# Mutating a minibinder against a halobacterial Roadblock/LAMTOR2 protein

The starting design was a 66-residue minibinder that sat edge to edge with a β-strand of its target, a Roadblock/LAMTOR2 domain-containing protein from Halobacteria. All structures and binding effects here were computed, and none was measured in an experiment.

Target sequence: MVEETAERLTEYLYSQVGDGLRTVVIVRDGDYAIHYLSDELRREYTNETYDEVVDTFRLESPFLSEELADSPVGERRALIDYHENACVIQFPYSASETILISVSREAGRDLIEFVEACRDIVGDRRGTAT

Starting binder: PPKIVEEFTHRAGGFIFTTSVDENGNVTVAVNKDPDDYLELDPDELMIRMLEAFQEAQRRFLEENQ

Folding the sequences together gives this model.
């Protein structure tokens, strides 16, 4: 089930960003499985490097917190973090499984540009309503 | 922890996207199910539909504001 979803996500994301898709990882309690790894990362990473990436994910993953389960707004479906080095997307799949996706900074830059355009439009609409 | 200096919300495709920018320029987008929409999705397809909704909203928004 989770592997089928990870495969669908991989196909979709690759169709959208191509080589910008870096990795897709299924993270479980105390373990992980690499579903997709770009050719660039495959050349650069060793097993020790993969462990470091997963450890970084655990430090940056608020979805494993029980506080998200009690949110008064609609259920949290994803978290997208733009970093200097990469854009990281996290999808809670089940109580014990999360799909972690890393895309290139170029893909994350389009996200930042979108955010800035949204802010400009919201500001312009309020400014033009006089 | 850095303070949030900008926050705004965008609704699309049955999801609520909340964008937060901190004082260092870091950006986080939280995605929640829109409780006002009765979106009926197969759980296995929900994640792909969320990504499609986000990408389409981004594309249309940028095109309208050229």
């Amino acid at each position: 089930m989770v592997e089928e979803t990870a495969e669908r996500l991989t196909e979709y994301l690759y169709s959208q960003v191509g080589d910008g898709l870096r990795t897709v990882v299924i993270v479980r309690d105390g373990d992980y499985a690499i579903h997709y790894l770009s050719d660039e990362l495959r050349r650069e990473y060793t097993n020790e490097t993969y462990d470091e990436v997963v450890d970084t994910f655990r430090l940056e993953s608020p979805f494993l917190s029980e506080e998200l389960a009690d949110s008064p707004v609609g259920e949290r479906r994803a978290l997208i973090d733009y970093h200097e080095n990469a854009c990281v997307i996290q999808f809670p799949y089940s109580a014990s499984e999360t799909i972690l996706i890393s895309v290139s900074r170029e893909a994350g830059r389009d996200l930042i540009e979108f955010v800035e355009a949204c802010r400009d439009i919201v500001g312009d609409r309020r400014g033009t309503a006089t | 922890p850095p303070k949030i200096v900008e926050e705004f919300t965008h609704r699309a495709g049955g999801f609520i996207f909340t964008t937060s920018v901190d004082e260092n320029g870091n950006v986080t987008v939280a995605v929640n199910k829109d409780p006002d929409d009765y979106l009926e999705l197969d759980p296995d397809e929900l994640m792909i539909r969320m990504l499609e909704a986000f990408q389409e909203a981004q594309r249309r928004f940028l095109e309208e504001n050229q």

In the binder's third strand, Val27, Val29, Val31 and Lys33 made backbone hydrogen bonds along the target between Tyr82 and Glu75. The binder's helix covered the neighbouring hydrophobic surface: Met47, Met50 and Leu51 gathered around target Phe91, while Gln58 and Phe61 lay against target Phe114. Each mutant was built on and compared with the reference, meaning the best design up to that point.

## Ile48Phe/Met50Leu/Leu51Val/Gln58Lys

Ile48Phe/Met50Leu/Leu51Val/Gln58Lys left predicted affinity about the same, so the starting design remained the reference. Binder residue 48 moved from target Leu9 to Arg8 and Tyr12, and Lys58 traded packing on target Phe114 for a salt bridge to Asp110. Leu50 and Val51 only grazed the target and no longer reached its Phe91. Gains and losses along the helix may have cancelled.

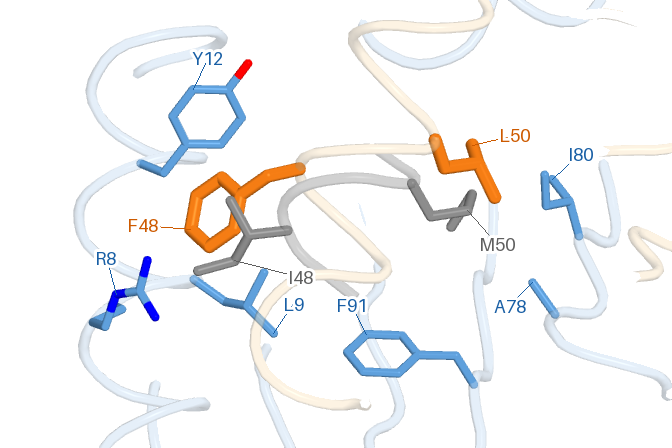
Ile48Phe and Met50Leu, with old side chains in gray, new ones in orange, and target residues including Arg8, Tyr12 and Phe91 in blue. In every panel, a dashed line is a polar contact in that particular model; only those that persist from model to model count as bonds in the text.

## Lys33Ile/Ile48Asn/Gln55Asn/Asn65Arg

Lys33Ile/Ile48Asn/Gln55Asn/Asn65Arg was predicted to impair binding and was dropped. In the reference, binder Lys33, Ile48 and Asn65 rested on target Arg77, Leu9 and Ile121, respectively, while Gln55 brushed target Tyr12. The mutant could not be placed reliably, so its contacts offered no explanation.

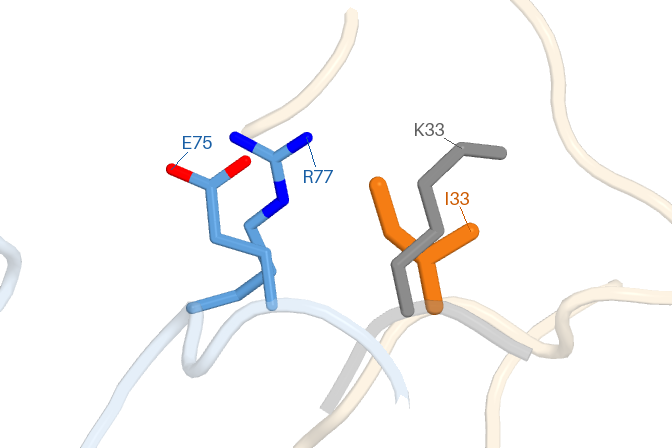
Lys33Ile laid onto the earlier design's pose, beside target Glu75 and Arg77.

## Asn32Tyr

Predicted affinity increased with Asn32Tyr, and this mutant became the reference. Near the end of the third strand, asparagine had lain along target loop residues Val73 to Arg76. Tyrosine kept a hydrogen bond to target Arg76, gave up Gly74 and reached Ser71. Its broad ring probably covered the loop better, enough to outweigh the loss of binder Lys33's backbone bond to target Glu75.

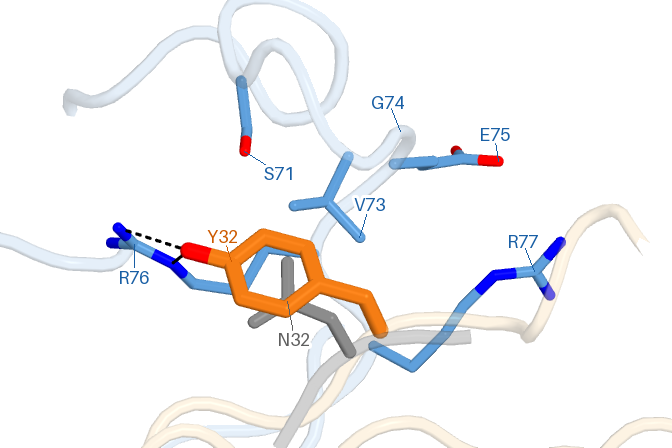
Asn32Tyr with target Ser71 and Val73 through Arg77.

## Pro43Glu

Pro43Glu made little difference to predicted binding and was not kept. Proline, at the start of the binder's helix, had touched target Tyr93, whereas glutamate found no lasting partner. Either that contact mattered little, or new packing elsewhere, such as binder Val27 against target Val115, made up for it.

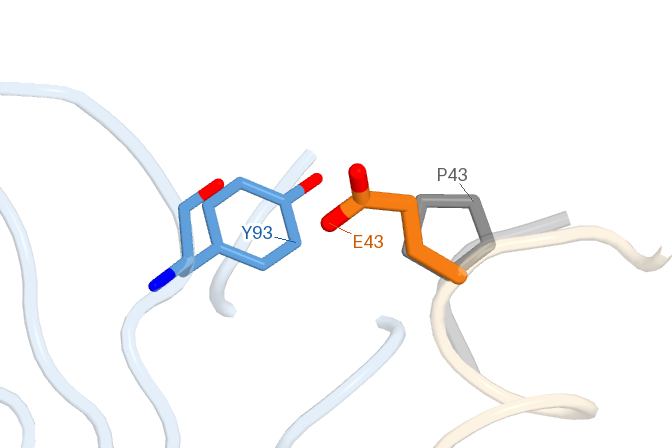
Pro43Glu near target Tyr93.

## Met50Gln

With Met50Gln, predicted affinity decreased, and methionine stayed. It had reached from the binder's helix to target Ala78 and Phe91. Glutamine still met Phe91 but leaned on target Arg77 instead of Ala78, and binder Val29 lost its packing against target Ile80. A polar amide was probably a poor match for this nonpolar patch.

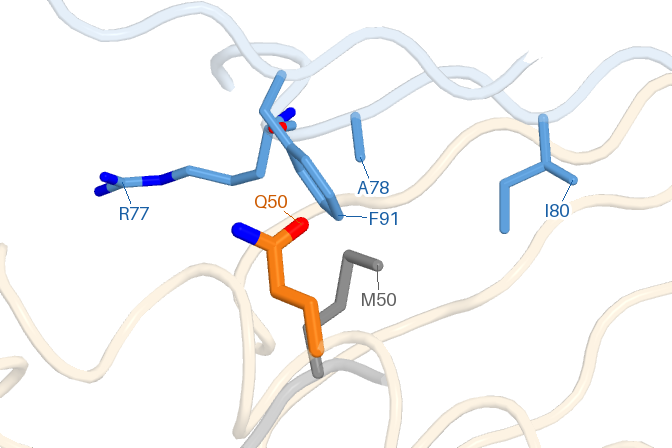
Met50Gln among target Arg77, Ala78, Ile80 and Phe91.

## Leu46Glu

Leu46Glu was predicted to improve binding and joined Tyr32 in the reference. This helix position had scarcely reached target Arg77 as leucine, but glutamate formed a salt bridge with it, and binder Met50 also settled against the arginine. The likely benefit was turning an underused hydrophobic residue into a partner for a positive charge.

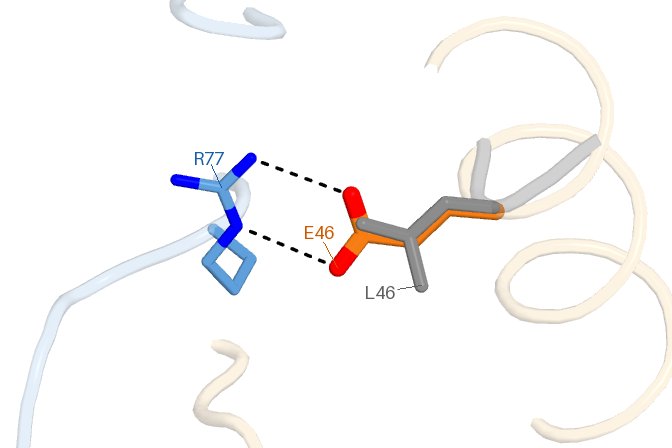
Leu46Glu beside target Arg77.

## Glu40Asp

Predicted affinity held steady with Glu40Asp, which was not carried forward. Neither side chain at this binder loop position engaged the target consistently, so shortening it while keeping its charge presumably changed little.

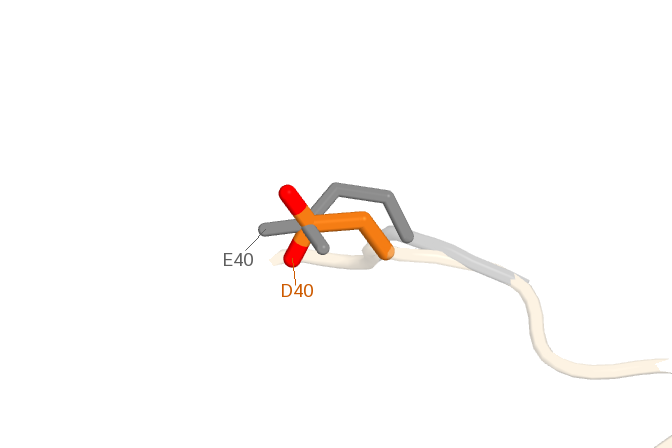
Glu40Asp, with no target residue close enough to be drawn.

## Val27Ile/Val29Ile/Lys33Asn/Ile48Asn

Val27Ile/Val29Ile/Lys33Asn/Ile48Asn caused a large decrease in predicted affinity and was discarded. The binder shifted, although both new isoleucines kept their strand pairing and Asn33 made backbone bonds to target Gly74 and Glu75. Asn48 lost the packing that isoleucine had made against target Arg8 and Tyr12, and binder Phe8, Thr19 and Val21 each lost contact with part of the target's last helix. Ile48Asn had now appeared in two weaker-ranked mutants, making it a suspect, but extra bulk on the strand could also have contributed.

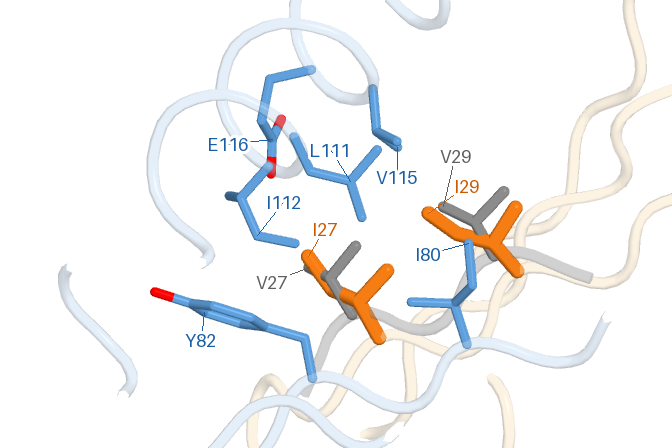
Val27Ile and Val29Ile, with the old binder laid onto the new pose, near target Ile80, Tyr82 and Val115.

## His10Leu/Val29Ile/Asp44Ala/Gln58Ile

His10Leu/Val29Ile/Asp44Ala/Gln58Ile increased predicted affinity, and all four mutations entered the reference. Binder His10 had lacked a stable contact, but Leu10 reached target Phe114, as did Ile29. Ile58 gave up glutamine's hydrogen bond to target Tyr82 and packed against Asp110 and Leu111 as well as Phe114. Ala44 lost a salt bridge to target Arg8, which binder Asp42 took over. Better hydrophobic cover around Phe114 was a plausible cause, though no single mutation could be credited.

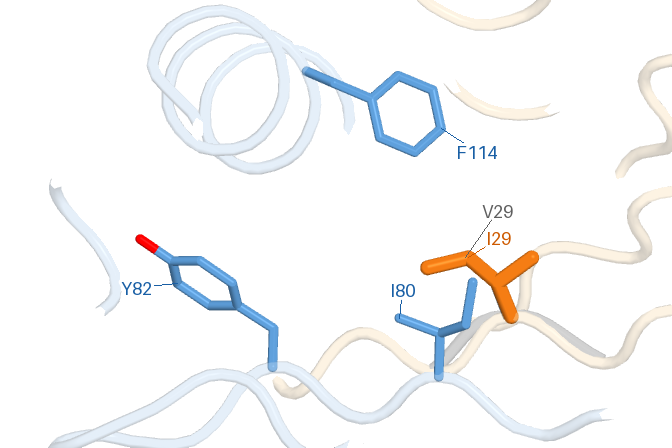
Val29Ile with target Ile80, Tyr82 and Phe114.

## Ile29Val/Glu46Val/Ile58Ala/Arg59Glu

Ile29Val/Glu46Val/Ile58Ala/Arg59Glu was predicted to impair binding, so the reference stood. Val29 fell short of target Phe114, Val46 lost the salt bridge to target Arg77, and Ala58 let go of target Asp110 and Leu111. Glu59 also put a negative charge near that aspartate. Any of these could have contributed.

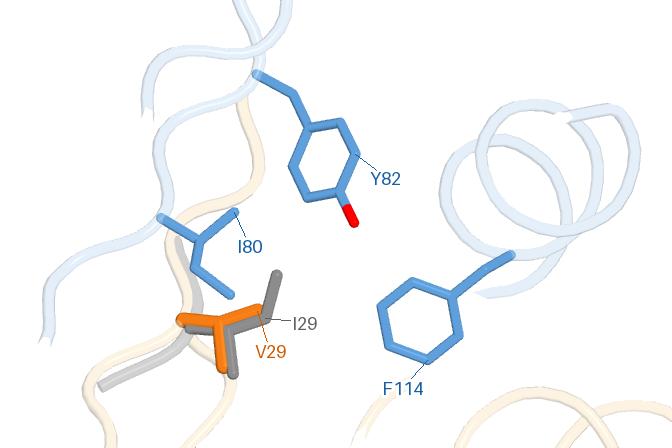
Ile29Val with target Ile80, Tyr82 and Phe114.

## Met47Gln

Predicted affinity decreased with Met47Gln, which was set aside. This helix methionine had contacted target Thr5, Leu9 and Phe91, and glutamine kept only the last two. As at binder position 50, the likely cost was burying an amide against side chains that could not replace its hydrogen bonds to water.

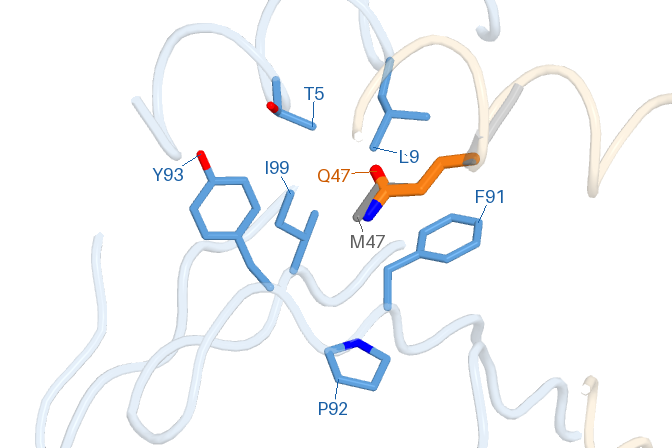
Met47Gln among target residues including Thr5, Leu9 and Phe91.

## Glu6Gly/Thr18Val

Glu6Gly/Thr18Val was predicted to improve binding and became the reference. In the binder's first strand, Gly6 lost glutamate's packing on target Ile121 and its salt bridge to Arg125. Nearby, binder Phe8 left target Phe114 and gained Ile121 and Val122. Residue 18, in the second strand, had no persistent target contact before or after. Repacking of Phe8 or valine's preference for strands may have helped, but the contacts did not clearly explain the gain.

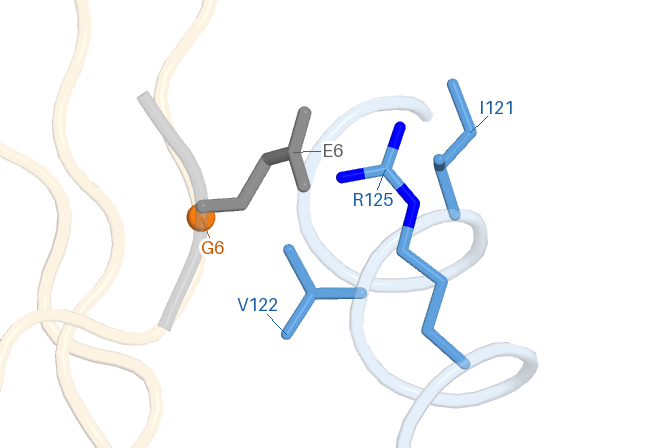
Glu6Gly near target Ile121, Val122 and Arg125.

## Phe8Tyr/Tyr32Asn/Pro43Asp/Met47Ala

Phe8Tyr/Tyr32Asn/Pro43Asp/Met47Ala decreased predicted affinity and was not kept. Binder Tyr8 lost target Val122, Asn32 lost target Ser71, and Ala47 lost target Thr5, while Asp43 stayed against target Tyr93. The earlier single mutants pointed to positions 32 and 47 as likely contributors, without settling their shares.

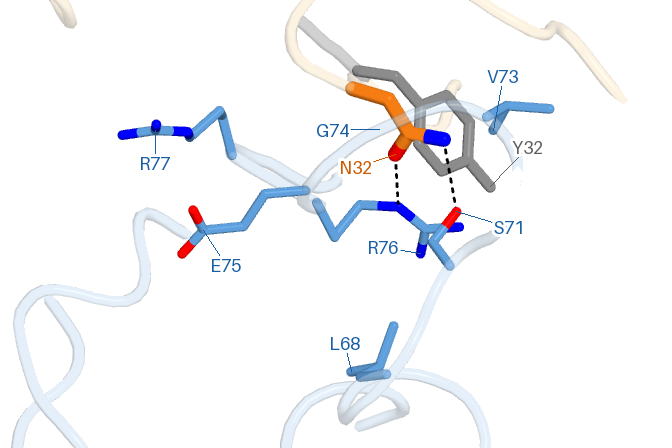
Tyr32Asn with target residues including Ser71, Val73 and Arg76.

## Val21Met/Tyr32Leu

Val21Met/Tyr32Leu was predicted to impair binding, leaving the reference unchanged. In the second strand, Met21 added target Arg119 to valine's contacts with Cys118 and Val122. Leu32 held target Val73 and Arg76 but lost Ser71 and Glu75. Reduced loop coverage fitted the result, although the larger methionine might also have carried a cost.

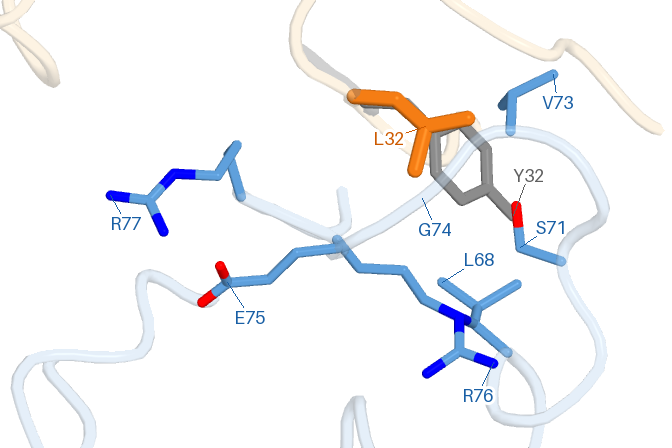
Tyr32Leu with target residues including Ser71, Val73, Glu75 and Arg76.

## Pro43Glu on the updated reference

In this newer background, Pro43Glu again left predicted affinity essentially unchanged, and proline was retained. This time glutamate preserved the contact with target Tyr93. Similar outcomes with and without that contact suggested that it contributed little.

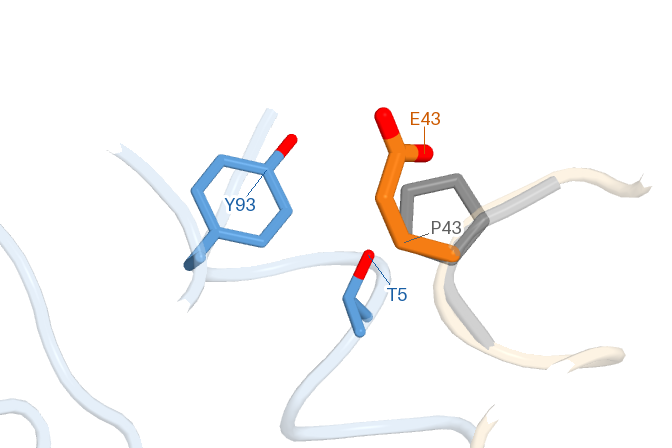
Pro43Glu near target Thr5 and Tyr93.

## Tyr32Gln/Ala44Ile/Glu52Pro/Phe54Asn

Predicted affinity decreased sharply with Tyr32Gln/Ala44Ile/Glu52Pro/Phe54Asn, which was rejected. In the reference, Tyr32 covered the target loop, Ala44 met target Thr5 and Arg8, Glu52 lay on target Tyr12, and Phe54 touched target Ile80 and Leu111. No trustworthy arrangement emerged for the mutant. A mid-helix proline breaks backbone hydrogen bonding, and two aromatic rings were gone, but these remained only possible causes.

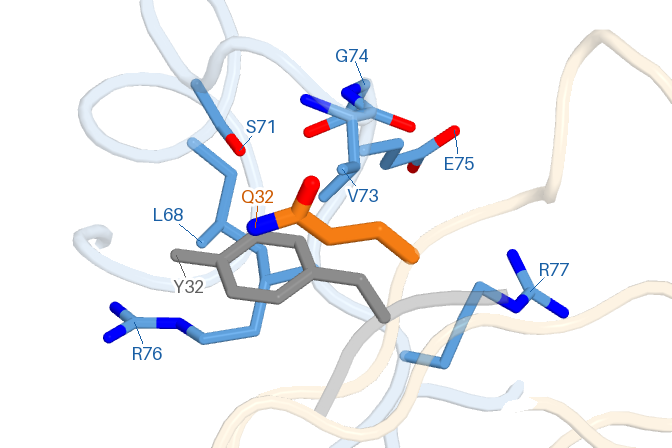
Tyr32Gln laid onto the earlier design's pose, near target Ser71, Val73 and Arg76.

## Lys33Glu

Lys33Glu had no clear effect on predicted binding and was not adopted. Both side chains lay against target Arg77 from the end of the third strand, and glutamate formed no salt bridge. With binder Glu46 already paired to that arginine, a second acid perhaps had little to add.

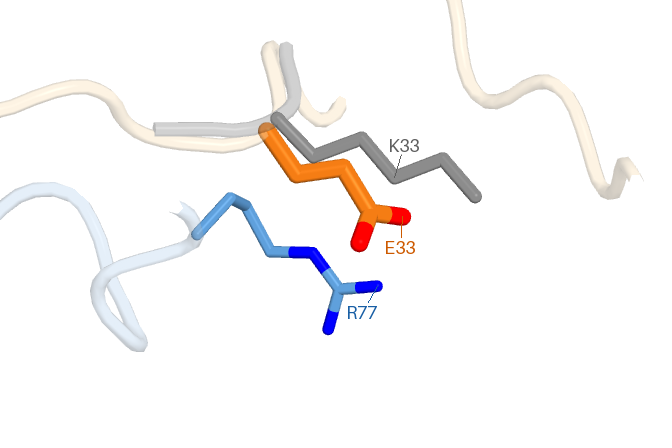
Lys33Glu beside target Arg77.

## Phe54Val

Phe54Val was predicted to impair binding, so phenylalanine stayed. Its ring had spanned target Ile80 and Leu111 from the binder's helix, whereas valine reached only Ile80. Binder Ile29 also moved its packing from target Ile80 to Phe114. Since both residues are hydrophobic, size and shape probably made the difference.

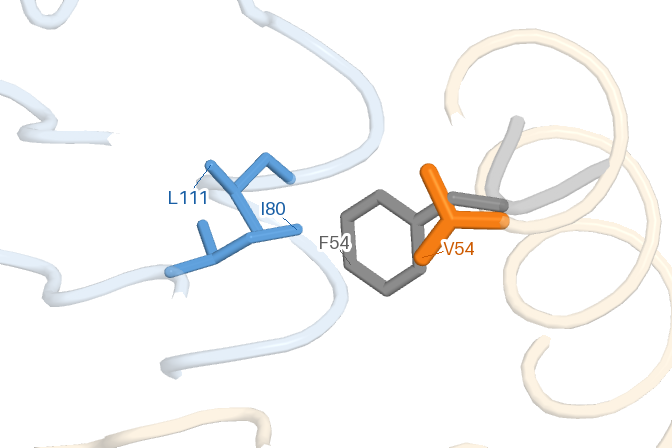
Phe54Val with target Ile80 and Leu111.

## The final design

The best design overall was the Glu6Gly/Thr18Val mutant, with far higher predicted affinity than the start. In full, it carried Glu6Gly/His10Leu/Thr18Val/Val29Ile/Asn32Tyr/Asp44Ala/Leu46Glu/Gln58Ile, and its interface was modelled with confidence.

Final binder: PPKIVGEFTLRAGGFIFVTSVDENGNVTIAVYKDPDDYLELDPAEEMIRMLEAFQEAIRRFLEENQ

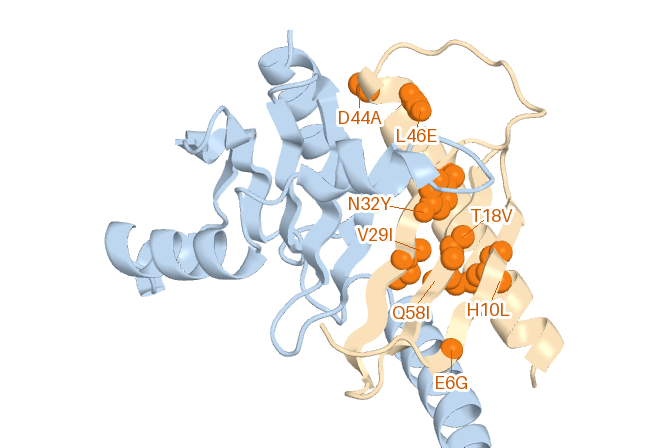
The whole final complex, with the target in pale blue, the binder in pale orange and side chains that differ from the start as orange spheres.

## What this target wants from a binder

The predictions favored a binder strand paired through residues 27, 29 and 31 with the target edge from Arg77 to Tyr82, backed by hydrophobic packing. Single mutants supported methionines at binder positions 47 and 50 against target Phe91, a large ring at 54 across target Ile80 and Leu111, tyrosine at 32 over the target loop, and glutamate at 46 opposite target Arg77.

Combined mutants gave less direct support for aliphatic side chains at binder positions 10, 29 and 58 around target Phe114 and Ile80, and for a hydrophobic residue at 48 beside target Tyr12. Binder Phe8, Val21 and Phe61 covered the surface around target Cys118, while positions 33, 40 and 43 tolerated the acidic replacements tried singly.

The predictions argued against glutamine at binder positions 47 or 50 and against shrinking Phe54. More tentatively, they also disfavored smaller replacements for Tyr32, asparagine at 48, proline in the middle of the helix, and an acid facing target Asp110.